Nanobody recognition of a bacterial peptidase domain

The binding site on this bacterial peptidase S24/S26A/S26B/S26C domain-containing protein posed a mixed chemical problem. Its strands placed aliphatic and aromatic side chains beside charged residues and polar backbone groups, so a binder had to cover nonpolar surface while compensating for any polar groups it removed from water. All structures and binding effects described here were computed, and none was measured.

Target sequence: MKLTIPFYLHKAGAGFPSPATDYIEEDVDLNVHLIKNVPATFIIRVQGKSMTDVGIYDGDLLVIDRSLKPKNFSTVVANVHDELVVKSFVRSKDGQFLTSGSKNIEDKIIIGDESEVFIWGVVTYVIHSTY

Starting nanobody: EVQLVESGGGLVQPGGSLRLSCAASGFTFSFFSMSWVRQAPGKGLEWIGRISMFGNTKYNPSLKSLVTISRDNSKNTLYLQMNSLRAEDTATYYCAKEPGSPEIEFLGDPNDDYWGQGTTVTVSS

Backbone model:
């Protein structure tokens, strides 16, 4: 069963806008909008405050796509010594590493060929409830 | 509801081998580390080892040569292979789901640890 939600677009370029004529109603299936690779997509809830510097807060939902390669500064879920954690991926001249998004450089974790430190998936969306 | 049901216990002769199974339900088995713990009669709990969600194992050093932990995520089952069993291996063996990561909760999965009711292994002639 498909769930679609009205998605309203405001037309530009009209003279004096009115609510009825300036909007085009379209249907959006949020799953199709957010999820490009269903078998590779996972949802987790964040616990704790380690990533607040990059706008990820306790209780947020993360949409994760395990088919993606991370870009520089991607938010990722990584395995670090048998524990899944949320980190920022950084590629630099000194190599690749994970940080907690803090300004404290001592938090960095080096990514090498080690089987115990690797990226599990790339975070594509953060869903933050403001209510 | 999380359920862990151990099986495969029973009477075995010294020097024998035994494989215990732990059937898991009520959570997404593949997302959690799992452990085996045992308790000999009148003794405290003894940690045997664990296996991560990715299959990496760690063992109690005193038991490492005697045991192998494995998992089959397609069957939601944890295994404990025990070899060269001795009388001191007589115990109740417990399967445990470890807590999830402090930073991550998989939606729909409880984050606390859970234990089975155990299966008894008796090593005796």
């Amino acid at each position: 069963m498909k769930l679609t939600i009205p998605f309203y677009l405001h037309k530009a370029g009209a003279g004096f806008p009115s609510p009825a004529t300036d909007y085009i109603e379209e249907d959006v299936d949020l799953n199709v909008h957010l999820i490009k690779n269903v078998p590779a997509t996972f949802i987790i809830r964040v616990q704790g405050k380690s990533m607040t510097d990059v706008g990820i807060y306790d209780g947020d939902l993360l949409v994760i796509d395990r088919s993606l390669k991370p870009k520089n500064f991607s938010t990722v879920v990584a395995n670090v010594h048998d524990e899944l954690v949320v980190k920022s991926f950084v590629r630099s001249k000194d190599g690749q590493f994970l940080t907690s998004g803090s300004k404290n450089i001592e938090d960095k974790i080096i990514i090498g060929d080690e089987s115990e430190v690797f990226i599990w998936g790339v975070v594509t969306y953060v869903i933050h409830s403001t209510y | 509801e999380v359920q862990l049901v151990e099986s495969g216990g029973g009477l075995v002769q010294p020097g024998g081998s035994l494989r215990l199974s732990c059937a898991a339900s009520g959570f997404t088995f593949s997302f959690f580390s799992m452990s085996w713990v045992r308790q000999a009669p009148g003794k405290g709990l003894e940690w045997i080892g664990r296996i991560s969600m990715f299959g990496n194992t760690k063992y109690n050093p005193s038991l490492k040569s005697l045991v192998t932990i494995s998992r089959d995520n397609s069957k939601n089952t944890l295994y404990l292979q025990m070899n060269s069993l001795r009388a001191e291996d007589t115990a109740t063996y417990y399967c445990a789901k470890e807590p999830g990561s402090p930073e991550i909760e998989f939606l729909g999965d409880p984050n606390d640890d859970y234990w089975g009711q155990g299966t008894t292994v008796t090593v005796s002639s």

Numbering runs sequentially along each chain, without an antibody scheme, and residues belong to the nanobody unless identified as the target's. Initially, CDR1 touched target F42, CDR2 lay around target D82, L84, F118 and W120, and CDR3 ran along target residues 44–47 and 83–86. Each design was made from, and compared with, the best so far, called the parent.

1. With F54→S and I104→L, the design greatly underperformed the starting nanobody in silico. No reliable complex was obtained. In the parent, F54 rested against target N79, L84, F118 and W120, and I104 against target I44, V77 and residues 84–86. Losing the ring, reshaping the aliphatic side chain, or both could have spoiled this packing.

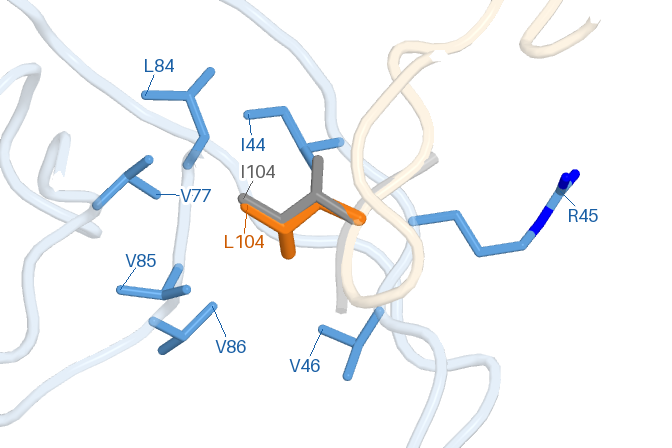
I104→L is shown with the old side chain gray, the new one orange, and target residues including I44, V77 and L84 blue. Only one of the repeated predictions is pictured each time, with dashes for its possible hydrogen bonds; the text goes by what most predictions agree on, which may be fewer bonds.

2. R50→H, S52→E and F106→L were predicted to diminish binding sharply. The nanobody could not be placed with confidence. R50 had formed a salt bridge and S52 a hydrogen bond with target D82, which glutamate might repel. Leucine also offered less surface to target I44, L84 and W120 than F106 had.

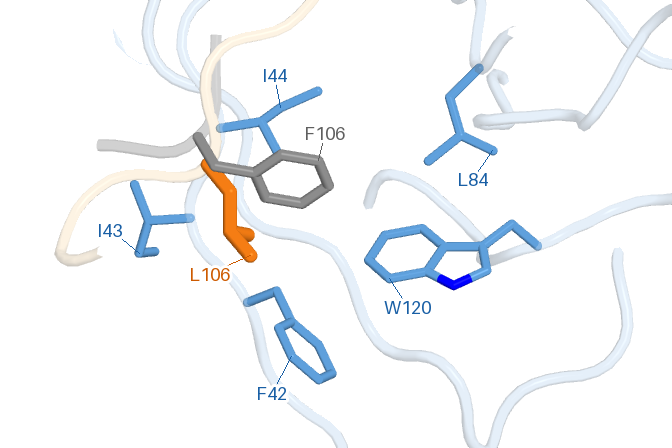
F106→L is shown near target F42, I44, L84 and W120.

3. Combining I104→V, F106→I and L107→E caused a large predicted loss of binding. Without a dependable model, the cause was uncertain. Two hydrophobic CDR3 side chains had shrunk, while a charge had replaced the leucine lying against target R45 and L61.

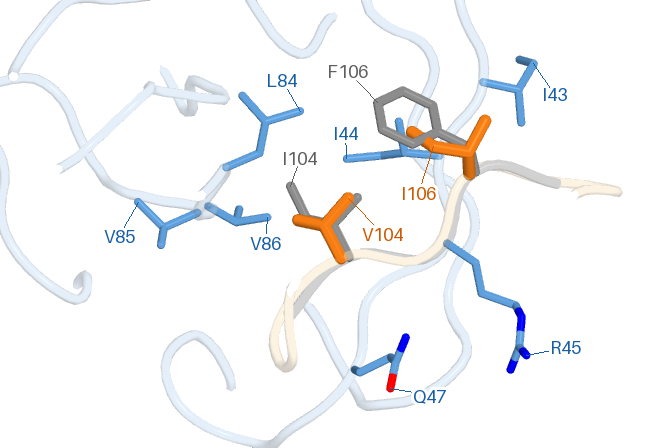
I104→V and F106→I appear with target I44, L84 and V85.

4. The design carrying I104→V and E105→I outperformed the parent in silico and replaced it. V104 retained target I44, L84 and V85 but lost target V77, V86 and Q47, while P102 gained a backbone hydrogen bond to that glutamine. I105 kept the backbone pairing with target R45 and exchanged the salt bridge for packing. Arginine has a hydrocarbon stem, and covering it may have been worth more than pairing charges, although neither change was tested alone.

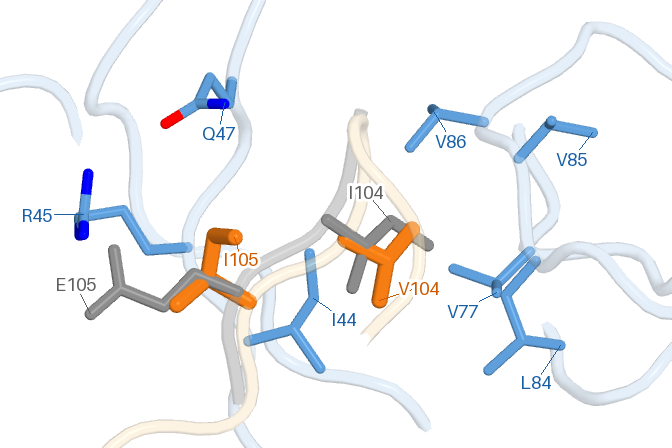
I104→V and E105→I are drawn among target I44, R45, Q47 and V85.

5. F31→L, I105→Q and L107→V together were predicted to boost binding and were carried forward. L31 still touched target F42, and Q105 hydrogen-bonded to target Q47 as P102 ceased to. V107 left target R45 and L61 for target I43 and I44, forming a backbone hydrogen bond with the former isoleucine, and F106 now reached target F42. Longer strand pairing was a plausible source of the gain.

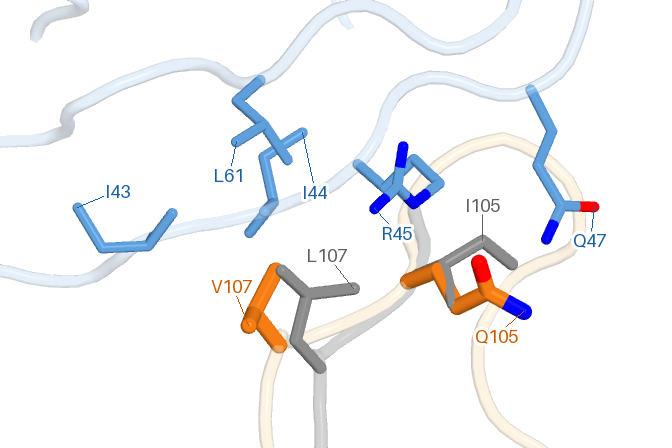
I105→Q and L107→V are shown beside target I43, R45 and Q47.

6. N56→K with S101→V underperformed by a wide margin in silico. Position 56 traded its hydrogen bond to target D82 for a salt bridge with target E116. Valine, lacking a hydroxyl, lost the hydrogen bond from S101 to the backbone of target L84. Packing against target D82 and E83 also receded, and the new charge pair apparently could not compensate.

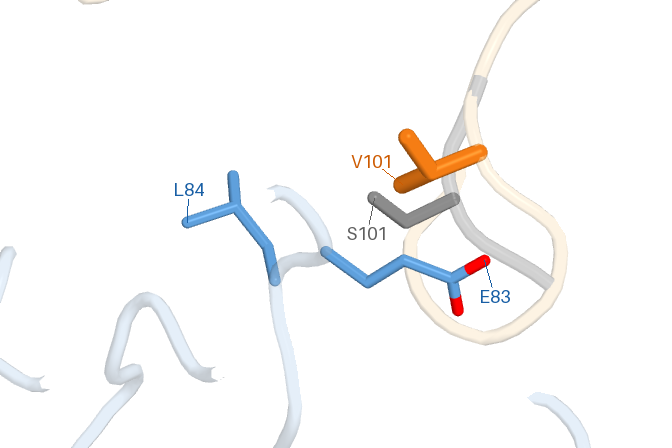
S101→V appears next to target E83 and L84.

7. Predicted binding diminished with M53→F, F54→I and Q105→I. F53 kept target L84 but exchanged target W120 for D82, while I54 reached only target F118. I105 lay against target R45 and Q47, and P102 regained its hydrogen bond. Poorer coverage by CDR2 seemed the likelier cost.

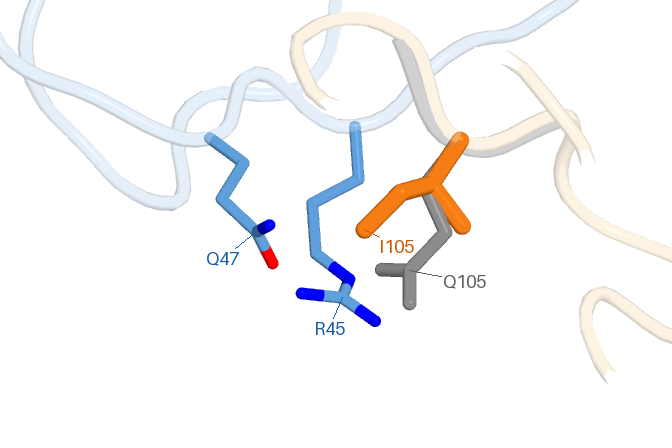
Q105→I is drawn with target R45 and Q47.

8. The pair F54→M and N56→S underperformed the parent in silico. Of the ring's former partners, methionine retained only target F118, suggesting that a flexible chain substituted poorly for a broad aromatic face. S56 lost the hydrogen bond to target D82, although K58 formed a salt bridge there.

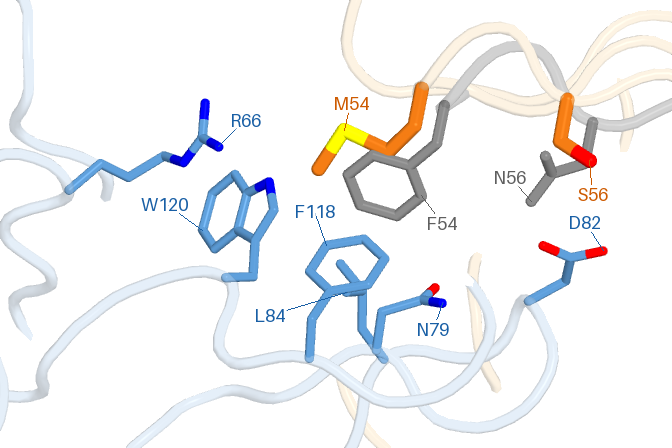
F54→M and N56→S are shown near target D82, F118 and W120.

9. S52→Y, F54→M and S101→A greatly diminished computed binding. No trustworthy arrangement emerged. Tyrosine may have crowded target D82, which the small S52 had touched, and alanine had no hydroxyl for the backbone of target L84. Either could have compounded the loss of F54.

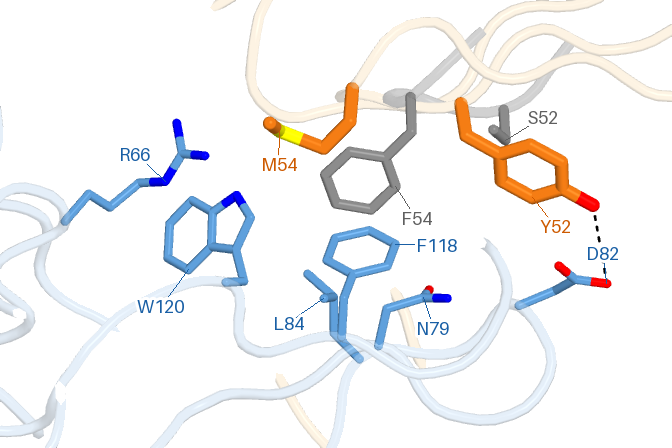
F54→M and S52→Y appear with target N79, D82, L84 and F118.

10. After F54→M and P102→I, predicted binding fell steeply. M54 again reached only target F118. I102 merely grazed target Q47 and E83, whereas proline had rested against the latter, and S52 and N56 both left target D82. New polar contacts from K58 and E103 did not suffice. Comparison with design 8 suggested a role for proline, perhaps in shaping the loop.

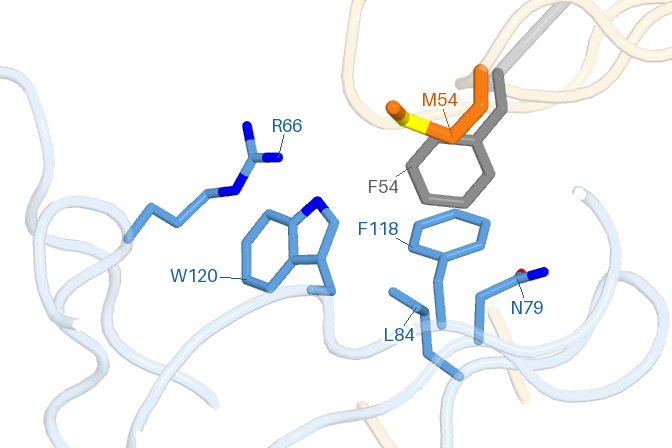
F54→M is drawn beside target N79, L84, F118 and W120.

11. Q105→I and D113→T were predicted to boost binding, and this design became the parent. I105 gave up the glutamine's hydrogen bond to target Q47 but lay against both that residue and target R45. P102 recovered its bond to target Q47, while R50 lost its salt bridge. Position 113 made no persistent target contact before or after, which pointed to I105 without excluding an indirect effect of threonine.

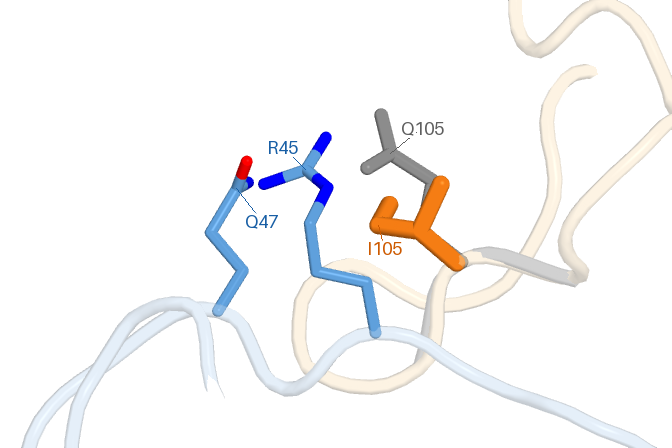
Q105→I is shown beside target R45 and Q47.

12. The design with R50→H, F54→Y and V107→F severely underperformed in silico. Its binding geometry was unresolved. R50 had no lasting target contact to lose, so suspicion fell on the added hydroxyl near target L84, F118 and W120, or on the bulky ring beside target I43 and I44.

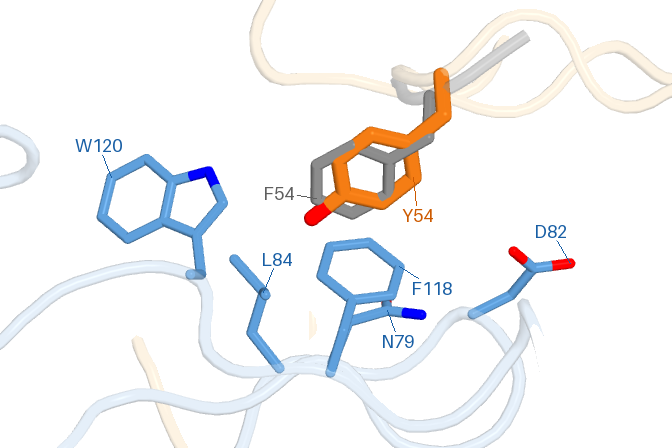
F54→Y appears among target N79, L84, F118 and W120.

13. N56→S and I105→Q lowered predicted binding. Serine still hydrogen-bonded to target D82 but lacked the asparagine's packing. Q105 kept its backbone bond to target R45 without resting against that residue, and P102 lost its bond to target Q47. Reduced packing at either position could have explained the decline.

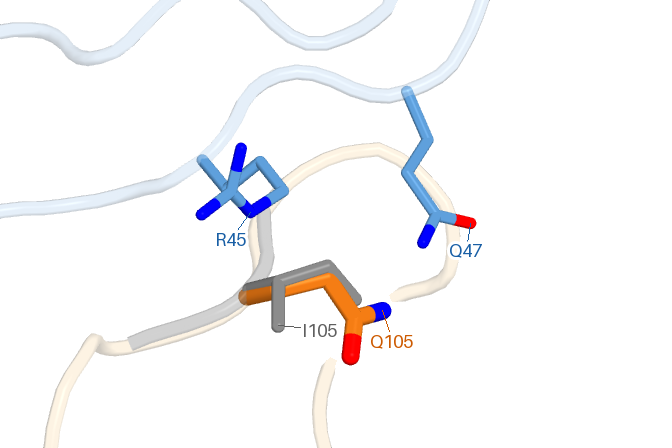
I105→Q is drawn next to target R45 and Q47.

14. With L31→F and V107→E, the nanobody underperformed its parent in silico. F31 kept target F42 but lost target W120. E107 formed a salt bridge with target R45 while abandoning target I43 and I44, backbone bond included. S52 also lost its hydrogen bond to target D82, and F106 its contact with target F42. The charge pair seemed a poor exchange.

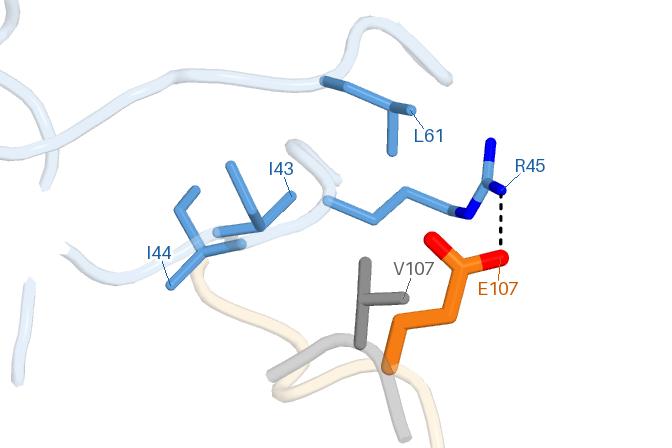
V107→E is shown with target I43, I44, R45 and L61.

15. P102→M and V107→K were predicted to diminish binding greatly. Both positions kept their backbone hydrogen bonds, but M102 lost target E83 and K107 lost target I44. Lysine also brought a positive charge close to target R45, so repulsion may have added to the poorer fit.

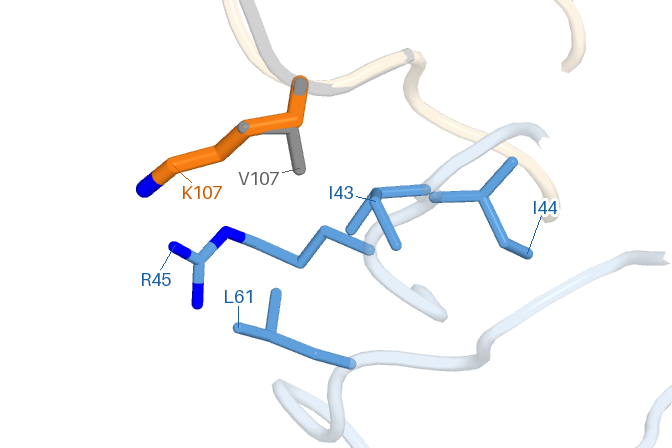
V107→K appears near target I43, I44 and R45.

16. Pairing I105→Q with V107→E diminished computed binding. Here E107 kept the backbone bond to target I43 and formed a salt bridge with target R45, while Q105 hydrogen-bonded to target Q47. These gains were perhaps outweighed by lost packing, of position 107 on target I44 and L31 on target W120, and by the loss of the P102 hydrogen bond.

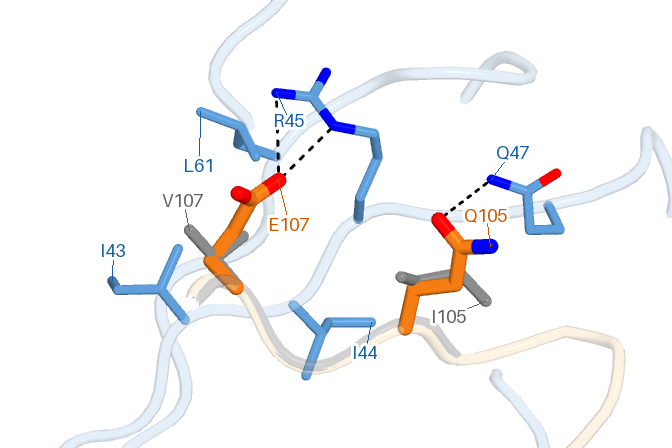
V107→E and I105→Q are drawn with target I43, R45, Q47 and L61.

17. S52→D with F54→L strongly underperformed in silico. The calculations settled on no convincing complex. Aspartate would have faced target D82 with a like charge in place of a hydrogen-bond donor, and leucine probably could not span the surface that F54 had covered.

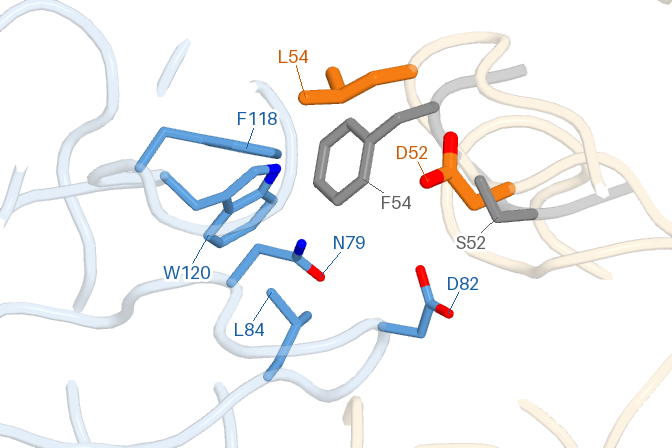
F54→L and S52→D are shown near target D82, L84, F118 and W120.

18. The reversions L31→F and I105→E were predicted to diminish binding. Salt bridges returned between E105 and target R45 and between R50 and target D82. However, positions 31 and 53 lost target W120, V104 lost target V85, and P102 lost its hydrogen bond. Nonpolar coverage again appeared to count for more than charge pairing.

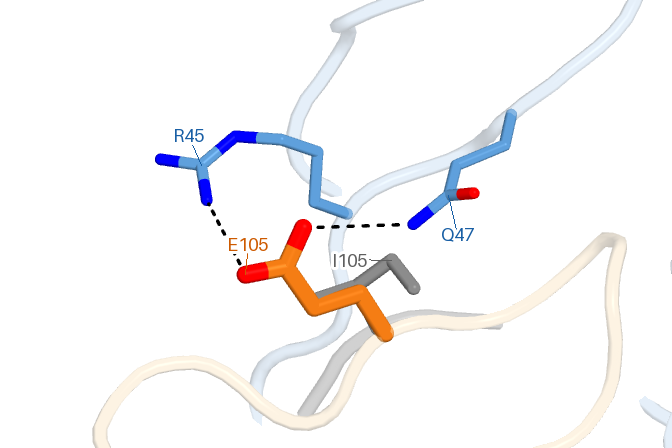
I105→E appears beside target R45 and Q47.

Design 11 was the best overall, carrying F31→L, I104→V, E105→I, L107→V and D113→T. It far outperformed the starting nanobody in silico, and its interface was predicted with moderate confidence.

Final sequence: EVQLVESGGGLVQPGGSLRLSCAASGFTFSLFSMSWVRQAPGKGLEWIGRISMFGNTKYNPSLKSLVTISRDNSKNTLYLQMNSLRAEDTATYYCAKEPGSPEVIFVGDPNDTYWGQGTTVTVSS

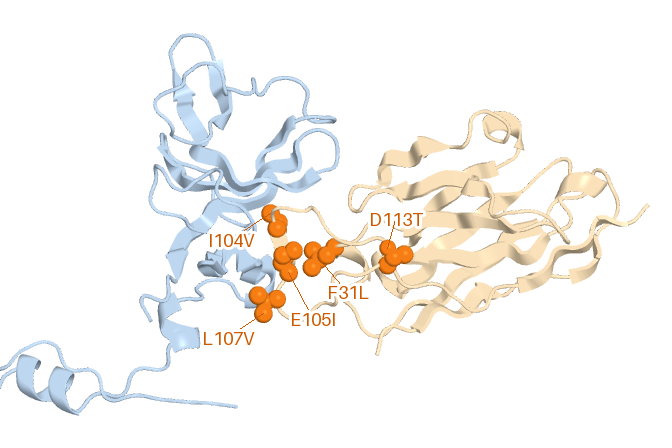
The whole final complex is shown with the target pale blue, the nanobody pale orange and the side chains that differ from the start as orange spheres.

Because every design combined changes, preferences at single positions remained inferences. The predictions favored a CDR3 that paired its backbone with target Q47, R45 and I43 through positions 103, 105 and 107. They favored β-branched hydrophobic side chains at 104, 105 and 107, although glutamine was tolerated at 105, with F106 against target I44, L84 and W120, a hydroxyl at 101 and proline at 102. Around target W120 they favored L31, M53 and especially F54, since every design replacing that phenylalanine underperformed. Target D82 was best served by the small, neutral hydrogen-bond donors S52 and N56. The predictions disfavored designs with acidic or bulky residues at 52, charged or aromatic residues at 107, or salt bridges gained at the expense of close packing.